We start with a chemical problem. The target is a SpoIIAA-like protein from Pontibacter, possibly one domain of a longer chain, and the site in question is a mostly helical surface with two characters. One part is greasy and aromatic and wants close packing. Around it sits a crowd of arginines and a lysine, which want negative partners and repel positive ones. A binder has to satisfy both at once.

The target sequence: MVYFYSDYLQMEYYSAQRVLISQWYASCNSLQYRNALIKFLRLTRDLGIKYAVNDQRLLPSLSEDDLNWTLDVYLRSFCEAPLQRFAIVNPFDAEASRQTKSILHNKHHQVPFETHIFEDLTSAYDWLLNGNAK

Our 88-residue minibinder, the first working design: MSKKEIIHKIQVKGLDLEFRAEILALKVIKAKKVKQEDIKEILELFSKALKLYEKLKELGVDIKEIEKEARKVEKKIIKAIEKAEKQQ

Structure prediction before any mutation:
Amino acid sequence: MVYFYSDYLQMEYYSAQRVLISQWYASCNSLQYRNALIKFLRLTRDLGIKYAVNDQRLLPSLSEDDLNWTLDVYLRSFCEAPLQRFAIVNPFDAEASRQTKSILHNKHHQVPFETHIFEDLTSAYDWLLNGNAK
Amino acid sequence: MSKKEIIHKIQVKGLDLEFRAEILALKVIKAKKVKQEDIKEILELFSKALKLYEKLKELGVDIKEIEKEARKVEKKIIKAIEKAEKQQ
Repeated sequence: MVYFYSDYLQMEYYSAQRVLISQWYASCNSLQYRNALIKFLRLTRDLGIKYAVNDQRLLPSLSEDDLNWTLDVYLRSFCEAPLQRFAIVNPFDAEASRQTKSILHNKHHQVPFETHIFEDLTSAYDWLLNGNAK
Repeated sequence: MSKKEIIHKIQVKGLDLEFRAEILALKVIKAKKVKQEDIKEILELFSKALKLYEKLKELGVDIKEIEKEARKVEKKIIKAIEKAEKQQ
């Protein structure tokens, strides 16, 4: 079921596989970015989502304000999501990739579920279903 | 600053205040013991968000979707308040 659809992001829940797939297609403004992240959290909580992937290959680097909001406001709540496995498909943009790693490996907020960064969606999806981190 | 830029900043600030009220309300619902300072902070954050939404309406922005999401957050806040009252 598609829970969010736009020019910049799609969120689809595959109930048979119990996987939420979020695919970023383009840049967006701060309102769009923050609203999308908040919607993601609400979905994981409302549906009891255990497995999710963010495909961030086309997501550009965040502004300083949005990066700080993510680290200082959002990440704490993200750590309380009911997730068991969370995959990211690595951004192509080098700065976006560095920001993503900084967010996931933040020493002040240890993510309590398994997280991994992949270079393609197929590998990420296989890991979500089967637990093979490679 | 253009009218569009002003509207955008108000929308972002309102969303941030509403989200912060929501996560604090959820924290209160889960806590063993309710801190009254947390209830005060929830209400202050949410009130500020609602004032910004009224400003958007005055500026001609269609706020129907914002109001719908705000009602969902309000229900969580009410649960937090009810827990605080039962603790007394």

Most of the contact comes from the binder's first helix. Its Phe19 sits among the target's Ile38, Leu41, Trp69, Val73 and Tyr74, while its Leu15 packs on Leu31, Arg34, Asn35 and Ile38. Glu18 and Glu22 on that helix, and Glu69 on the third, all form salt bridges with the target's Arg42. Everything I describe, structures and effects on binding alike, is computed from predicted complexes and scored at the interface; nothing here is measured.

## Candidate 1: Glu69 to Asp

We begin on the binder's third helix, where Glu69 reaches the target's Arg42. The mutation keeps the negative charge but shortens the side chain.

It is Glu69 to Asp whose consequences for binding are reported here: predicted binding improves. Asp69 now forms its salt bridge with the target's Lys39 instead. Perhaps the shorter acid simply suits this basic patch better. Asp69 joins the working design.

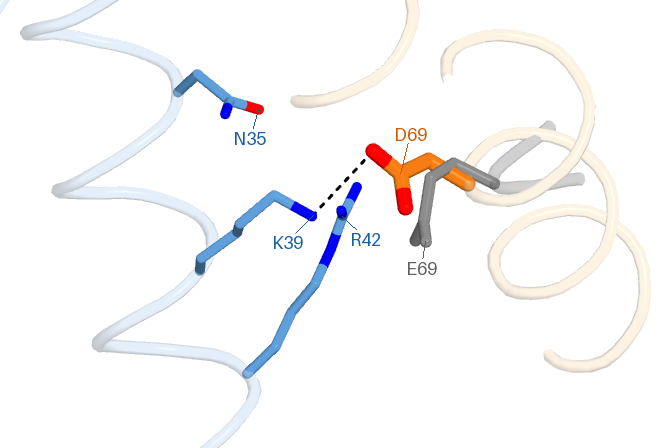
Close-up of Glu69 to Asp on the binder, with the old side chain gray, the new one orange, and the target's Asn35, Lys39 and Arg42 blue. In every panel, a dashed line is a polar contact in that particular model; the text counts only contacts that most of the models share.

## Candidate 2: Asp16 to Val

Asp16, on the binder's first helix, hydrogen-bonds to the target's Trp69. Valine is greasy and carries no charge.

The Asp16 to Val variant binds the target far worse, probably. The model no longer settles on a confident placement, so there are no new contacts to read. A likely reason is that valine's side chain cannot replace the lost hydrogen bond. The working design keeps Asp16.

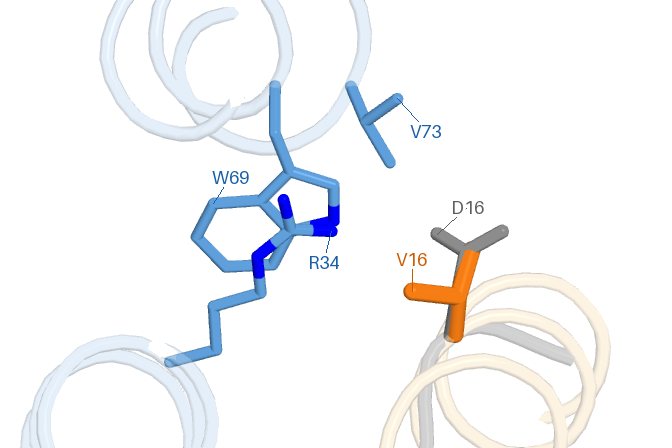
Close-up of Asp16 to Val, laid onto the earlier design's pose, with the target's Arg34, Trp69 and Val73.

## Candidate 3: Leu15 to Phe

One position back, Leu15 packs on the target's Leu31, Arg34, Asn35 and Ile38. Phenylalanine is also greasy, but it is bulkier and has a flat ring.

The likely effect of Leu15 to Phe is that binding gets much weaker. Again the predicted complex loses its definition. Since greasiness is preserved, size or shape is the natural suspect: the ring may not fit where leucine does. Leu15 stays.

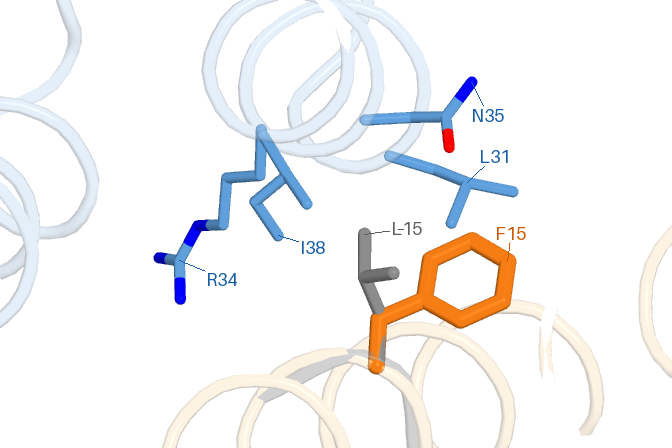
Close-up of Leu15 to Phe, laid onto the earlier design's pose, with the target's Leu31, Arg34, Asn35 and Ile38.

## Candidate 4: Phe19 to Val

Now the center of the greasy contact. The binder's Phe19 touches the target's Ile38, Leu41, Trp69, Val73 and Tyr74, and valine would put a much smaller side chain there.

It is Phe19 to Val whose consequences are reported here: predicted binding worsens, and by a wide margin. No reliable arrangement of the two proteins emerges. Valine probably fills too little of the space that the ring occupies. We return to Phe19.

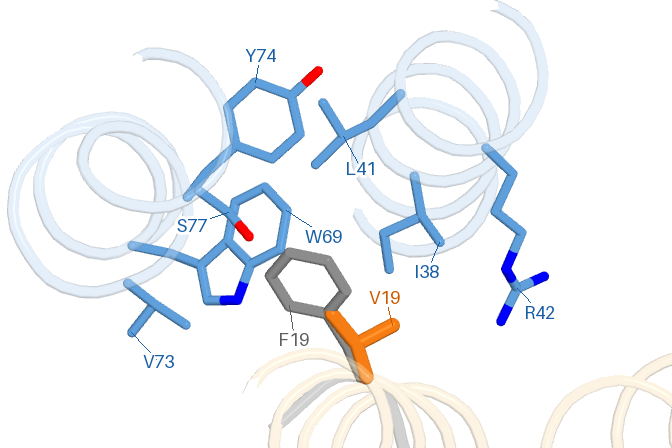
Close-up of Phe19 to Val, laid onto the earlier design's pose, with the target's Ile38, Leu41, Arg42, Trp69, Val73, Tyr74 and Ser77.

## Candidate 5: Phe19 to Tyr

Same position, same five target neighbors, but a gentler question. Tyrosine keeps the aromatic ring and adds one hydroxyl group.

The Phe19 to Tyr variant binds the target much worse, probably. Here too the model cannot place the binder with confidence. With the ring retained, the added polar group is the likely problem in such greasy surroundings. Phenylalanine remains in the working design.

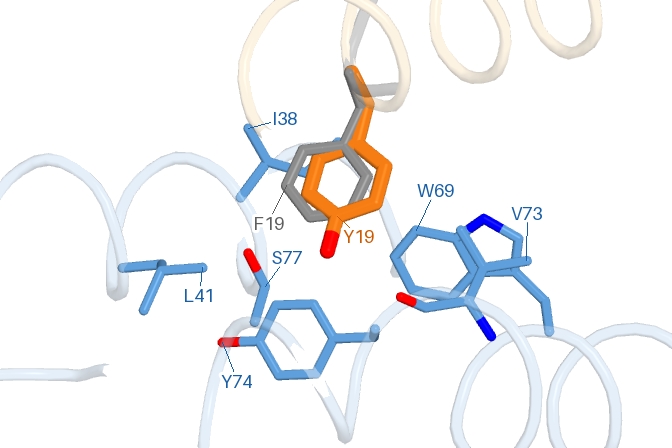
Close-up of Phe19 to Tyr, laid onto the earlier design's pose, with the target's Ile38, Leu41, Trp69, Val73, Tyr74 and Ser77.

## Candidate 6: Gln88 to Asn

Gln88 is the binder's last residue, in a loop, with no steady contact to the target. Asparagine is the same kind of side chain, one carbon shorter.

The likely effect of Gln88 to Asn is that binding gets neither stronger nor weaker. Asn88 has no steady target contact either, which fits the flat result. The mutation is not carried forward.

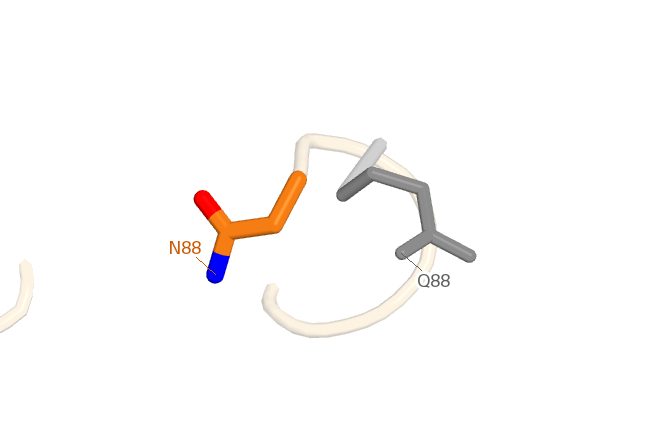
Close-up of Gln88 to Asn at the end of the binder, with no target residue near enough to be drawn.

## Candidate 7: Asp16 to Lys

Back to Asp16 and its hydrogen bond to the target's Trp69. This time the mutation reverses the charge, from negative to positive.

It is Asp16 to Lys whose consequences are reported here: predicted binding worsens severely. The confident complex is gone. Lysine loses the acid and brings a positive charge near the target's Arg34, so repulsion may contribute. Asp16 holds its place.

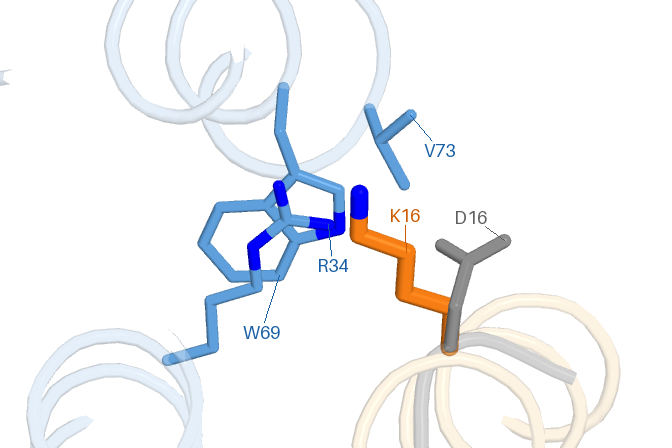
Close-up of Asp16 to Lys, laid onto the earlier design's pose, with the target's Arg34, Trp69 and Val73.

## Candidate 8: Arg20 to Pro

Arg20, also on the binder's first helix, packs on the target's Val73. Proline is smaller, uncharged, and awkward inside a helix.

The Arg20 to Pro variant binds the target worse, probably. Pro20 makes only slight contact with Val73, while the binder's Asp16 gains a salt bridge with the target's Arg34. That gain evidently doesn't compensate. Proline's tendency to disturb helices is a plausible cause. Arg20 is retained.

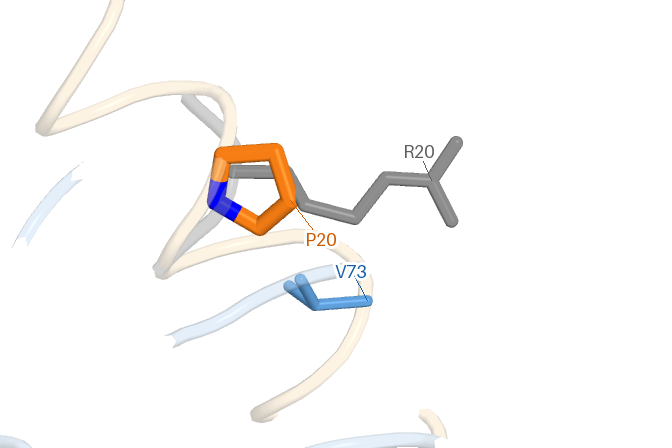
Close-up of Arg20 to Pro on the binder's first helix, with the target's Val73.

## Candidate 9: Asp69 to Tyr

We revisit position 69, where the working design now has Asp69 in a salt bridge with the target's Lys39. Tyrosine replaces a small acid with a large, neutral aromatic.

The likely effect of Asp69 to Tyr is that binding gets far weaker. The prediction offers no trustworthy placement. Losing the negative charge beside a basic patch is one likely reason, and the added bulk may be another. Asp69 stays.

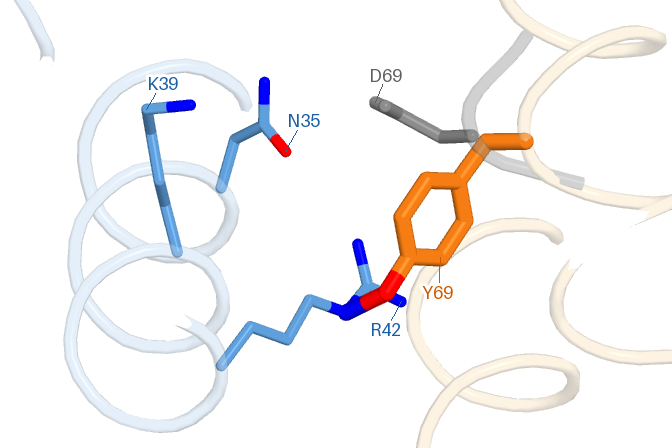
Close-up of Asp69 to Tyr on the binder's third helix, with the target's Asn35, Lys39 and Arg42.

## Candidate 10: Lys27 to Arg

Further along the first helix, Lys27 has no steady contact with the target. Arginine keeps the positive charge on a longer, broader side chain.

It is Lys27 to Arg whose consequences are reported here: predicted binding improves. Arg27 packs on the target's Arg76 and Glu80 and forms a salt bridge with Glu80. It also sits near the like charge of Arg76, but the acid probably outweighs that. The working design now carries Arg27.

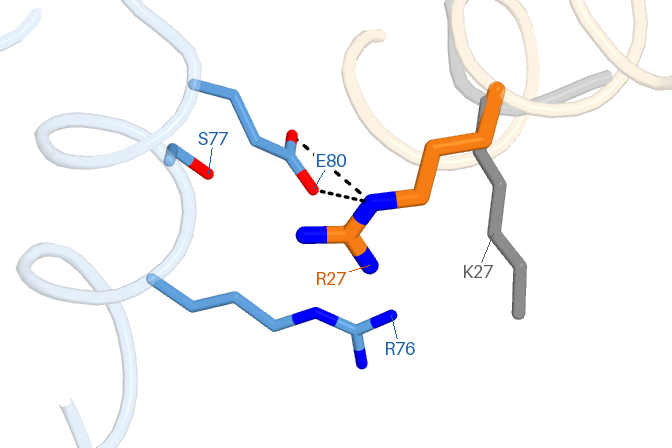
Close-up of Lys27 to Arg on the binder, with the target's Arg76, Ser77 and Glu80.

## Candidate 11: Arg20 to Gln

At position 20 again, where the binder's arginine packs on the target's Val73, glutamine is shorter and neutral but comfortable in a helix.

The Arg20 to Gln variant binds the target about equally, probably. Gln20 makes only a slight contact with Val73, much as Pro20 does. So the thinner contact alone does not account for proline's poorer result, which leaves the helix as the better suspect. Arg20 remains in the working design.

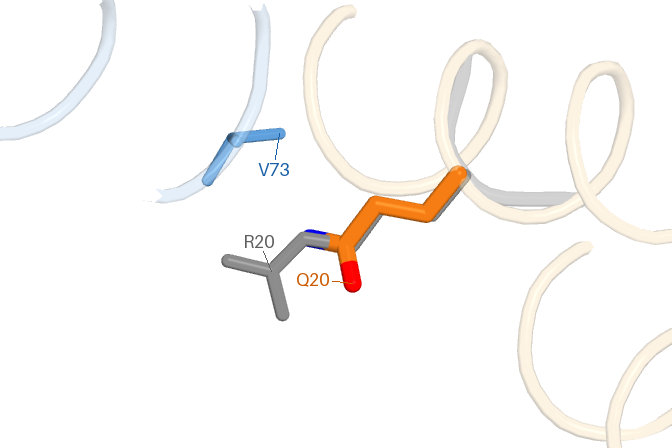
Close-up of Arg20 to Gln on the binder, with the target's Val73.

## Candidate 12: Glu22 to Lys

The binder's Glu22 both packs on the target's Arg42 and forms a salt bridge with it. Lysine turns that negative charge positive.

The likely effect of Glu22 to Lys is that binding gets drastically weaker. The modelled complex is no longer well defined. An attraction to Arg42 has been exchanged for a probable repulsion. Glu22 stays in place.

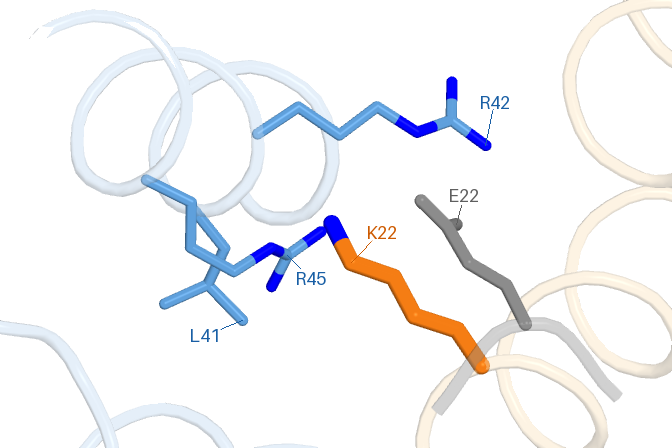
Close-up of Glu22 to Lys, laid onto the earlier design's pose, with the target's Leu41, Arg42 and Arg45.

## Candidate 13: Asp16 to Thr

A third look at Asp16, the hydrogen-bonding partner of the target's Trp69. Threonine is neutral, yet it can still form hydrogen bonds.

It is Asp16 to Thr whose consequences are reported here: predicted binding worsens dramatically. Thr16 hydrogen-bonds to the target's Arg34 rather than Trp69, and the binder's Arg20 loses its packing on Val73. Since Gln20 weakens that packing at little cost, the change at position 16 itself seems the likelier cause. Asp16 is kept.

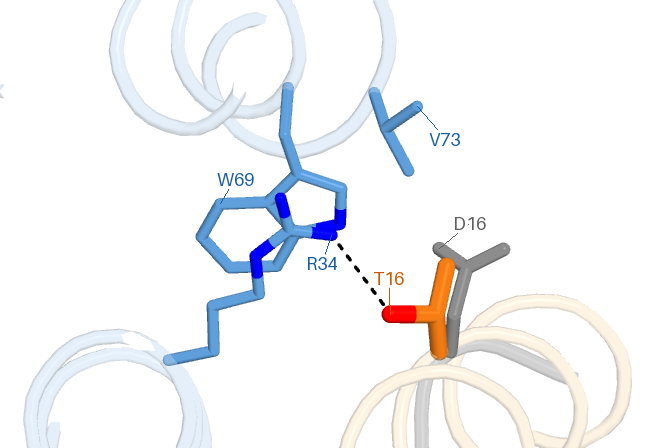
Close-up of Asp16 to Thr on the binder, with the target's Arg34, Trp69 and Val73.

## Candidate 14: Ile23 to Met

Ile23, on the binder's first helix, packs on the target's Ser77. Methionine is also greasy, but longer and more flexible.

The Ile23 to Met variant binds the target better, probably. Met23 still packs on Ser77, and the binder's Arg27 gains a hydrogen bond to that same serine. That extra bond may explain the improvement, though the contacts can't prove it. Met23 enters the working design.

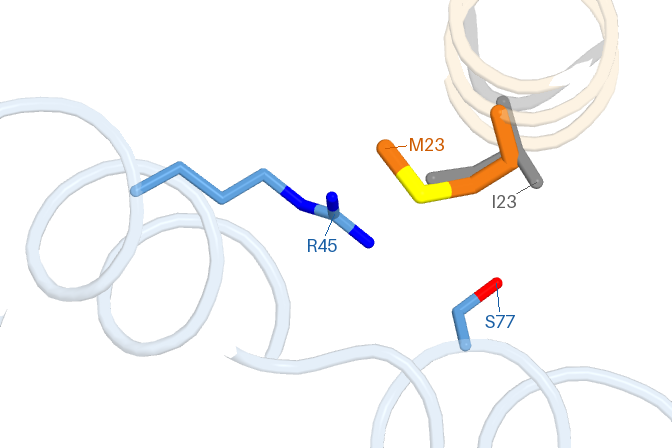
Close-up of Ile23 to Met on the binder, with the target's Arg45 and Ser77.

## Candidate 15: Glu18 to Asp

Glu18 is another of the binder's salt-bridge partners for the target's Arg42. As at position 69, the mutation shortens the acid and keeps its charge.

The likely effect of Glu18 to Asp is that binding gets weaker. Asp18 has no steady contact with the target, although the binder's Met23 now packs on Arg45. The shorter side chain probably falls short of Arg42. Glu18 is retained.

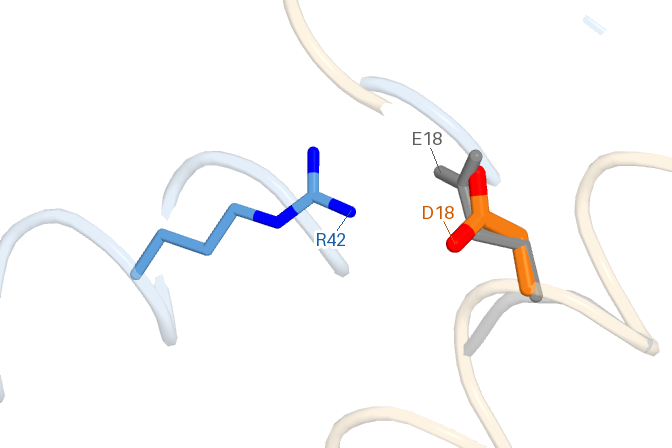
Close-up of Glu18 to Asp on the binder, with the target's Arg42.

## Candidate 16: Val73 to Glu

This is the binder's own Val73, on its third helix, not the target's. It only grazes the target's Arg42, and glutamate would add a negative charge there.

It is Val73 to Glu whose consequences are reported here: predicted binding worsens badly. Glu73 still only grazes Arg42, while the binder's Glu18 and Asp69 both lose salt bridges with that arginine. Those losses fit the decline, but the contacts don't show why they happen. The binder's Val73 stays.

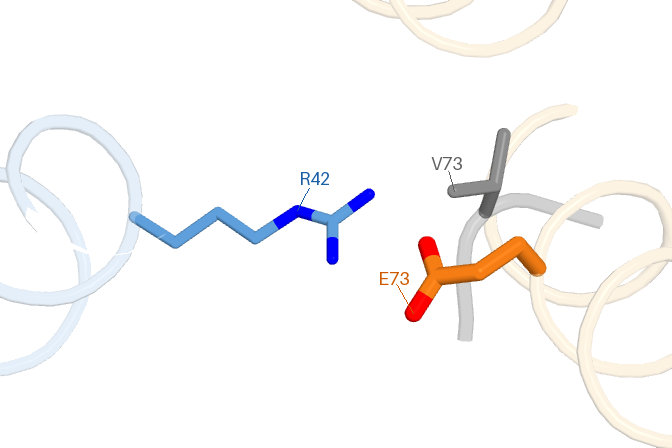
Close-up of Val73 to Glu on the binder's third helix, with the target's Arg42.

## Candidate 17: Glu22 to Asp

Finally, Glu22 again, which packs on the target's Arg42 and pairs with its charge. Aspartate keeps the charge on a shorter arm.

The Glu22 to Asp variant binds the target worse, probably. The salt bridge survives, but the packing on Arg42 does not. The charge alone seems not to be enough here; the extra length of glutamate likely matters too. Glu22 stays.

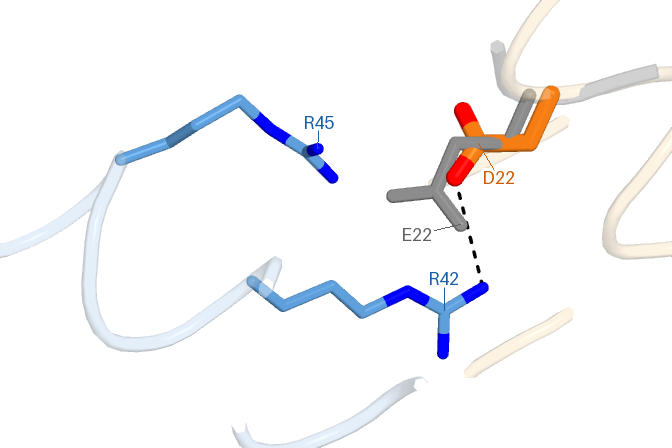
Close-up of Glu22 to Asp on the binder, with the target's Arg42 and Arg45.

## What this target wants

The best design overall is therefore the start plus Glu69 to Asp, Lys27 to Arg and Ile23 to Met, and its predicted binding is far better than the start's: MSKKEIIHKIQVKGLDLEFRAEMLALRVIKAKKVKQEDIKEILELFSKALKLYEKLKELGVDIKEIEKDARKVEKKIIKAIEKAEKQQ

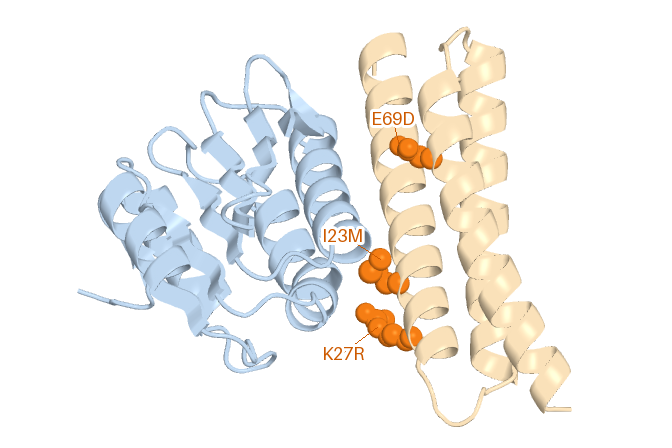
The whole final complex, with the target pale blue, the binder pale orange, and the side chains that differ from the start shown as orange spheres.

So what do the predictions favor? On the greasy part of the site, phenylalanine at binder position 19 and leucine at 15. Neither a smaller side chain nor an added hydroxyl is tolerated at 19, and a bulkier ring fails at 15.

Around the target's Arg42, they favor acids of the right length: glutamate at 18 and 22, aspartate at 69. A positive charge at 22 looks especially harmful. More negative charge isn't automatically better, as glutamate at 73 shows.

Aspartate at 16 deserves protection, since greasy, positive and neutral polar replacements all fail there. Near the target's Glu80, arginine at 27 is favored over lysine, and methionine at 23 over isoleucine, though the reason for the latter is less certain.

Position 20 accepts glutamine but not proline, and the far end of the chain, at 88, seems indifferent to a small change. The summary I would leave you with is this: fill the greasy part with precisely the right shape, meet the arginines with acids of fitted length, and keep the first helix intact. All of it remains prediction until someone measures binding.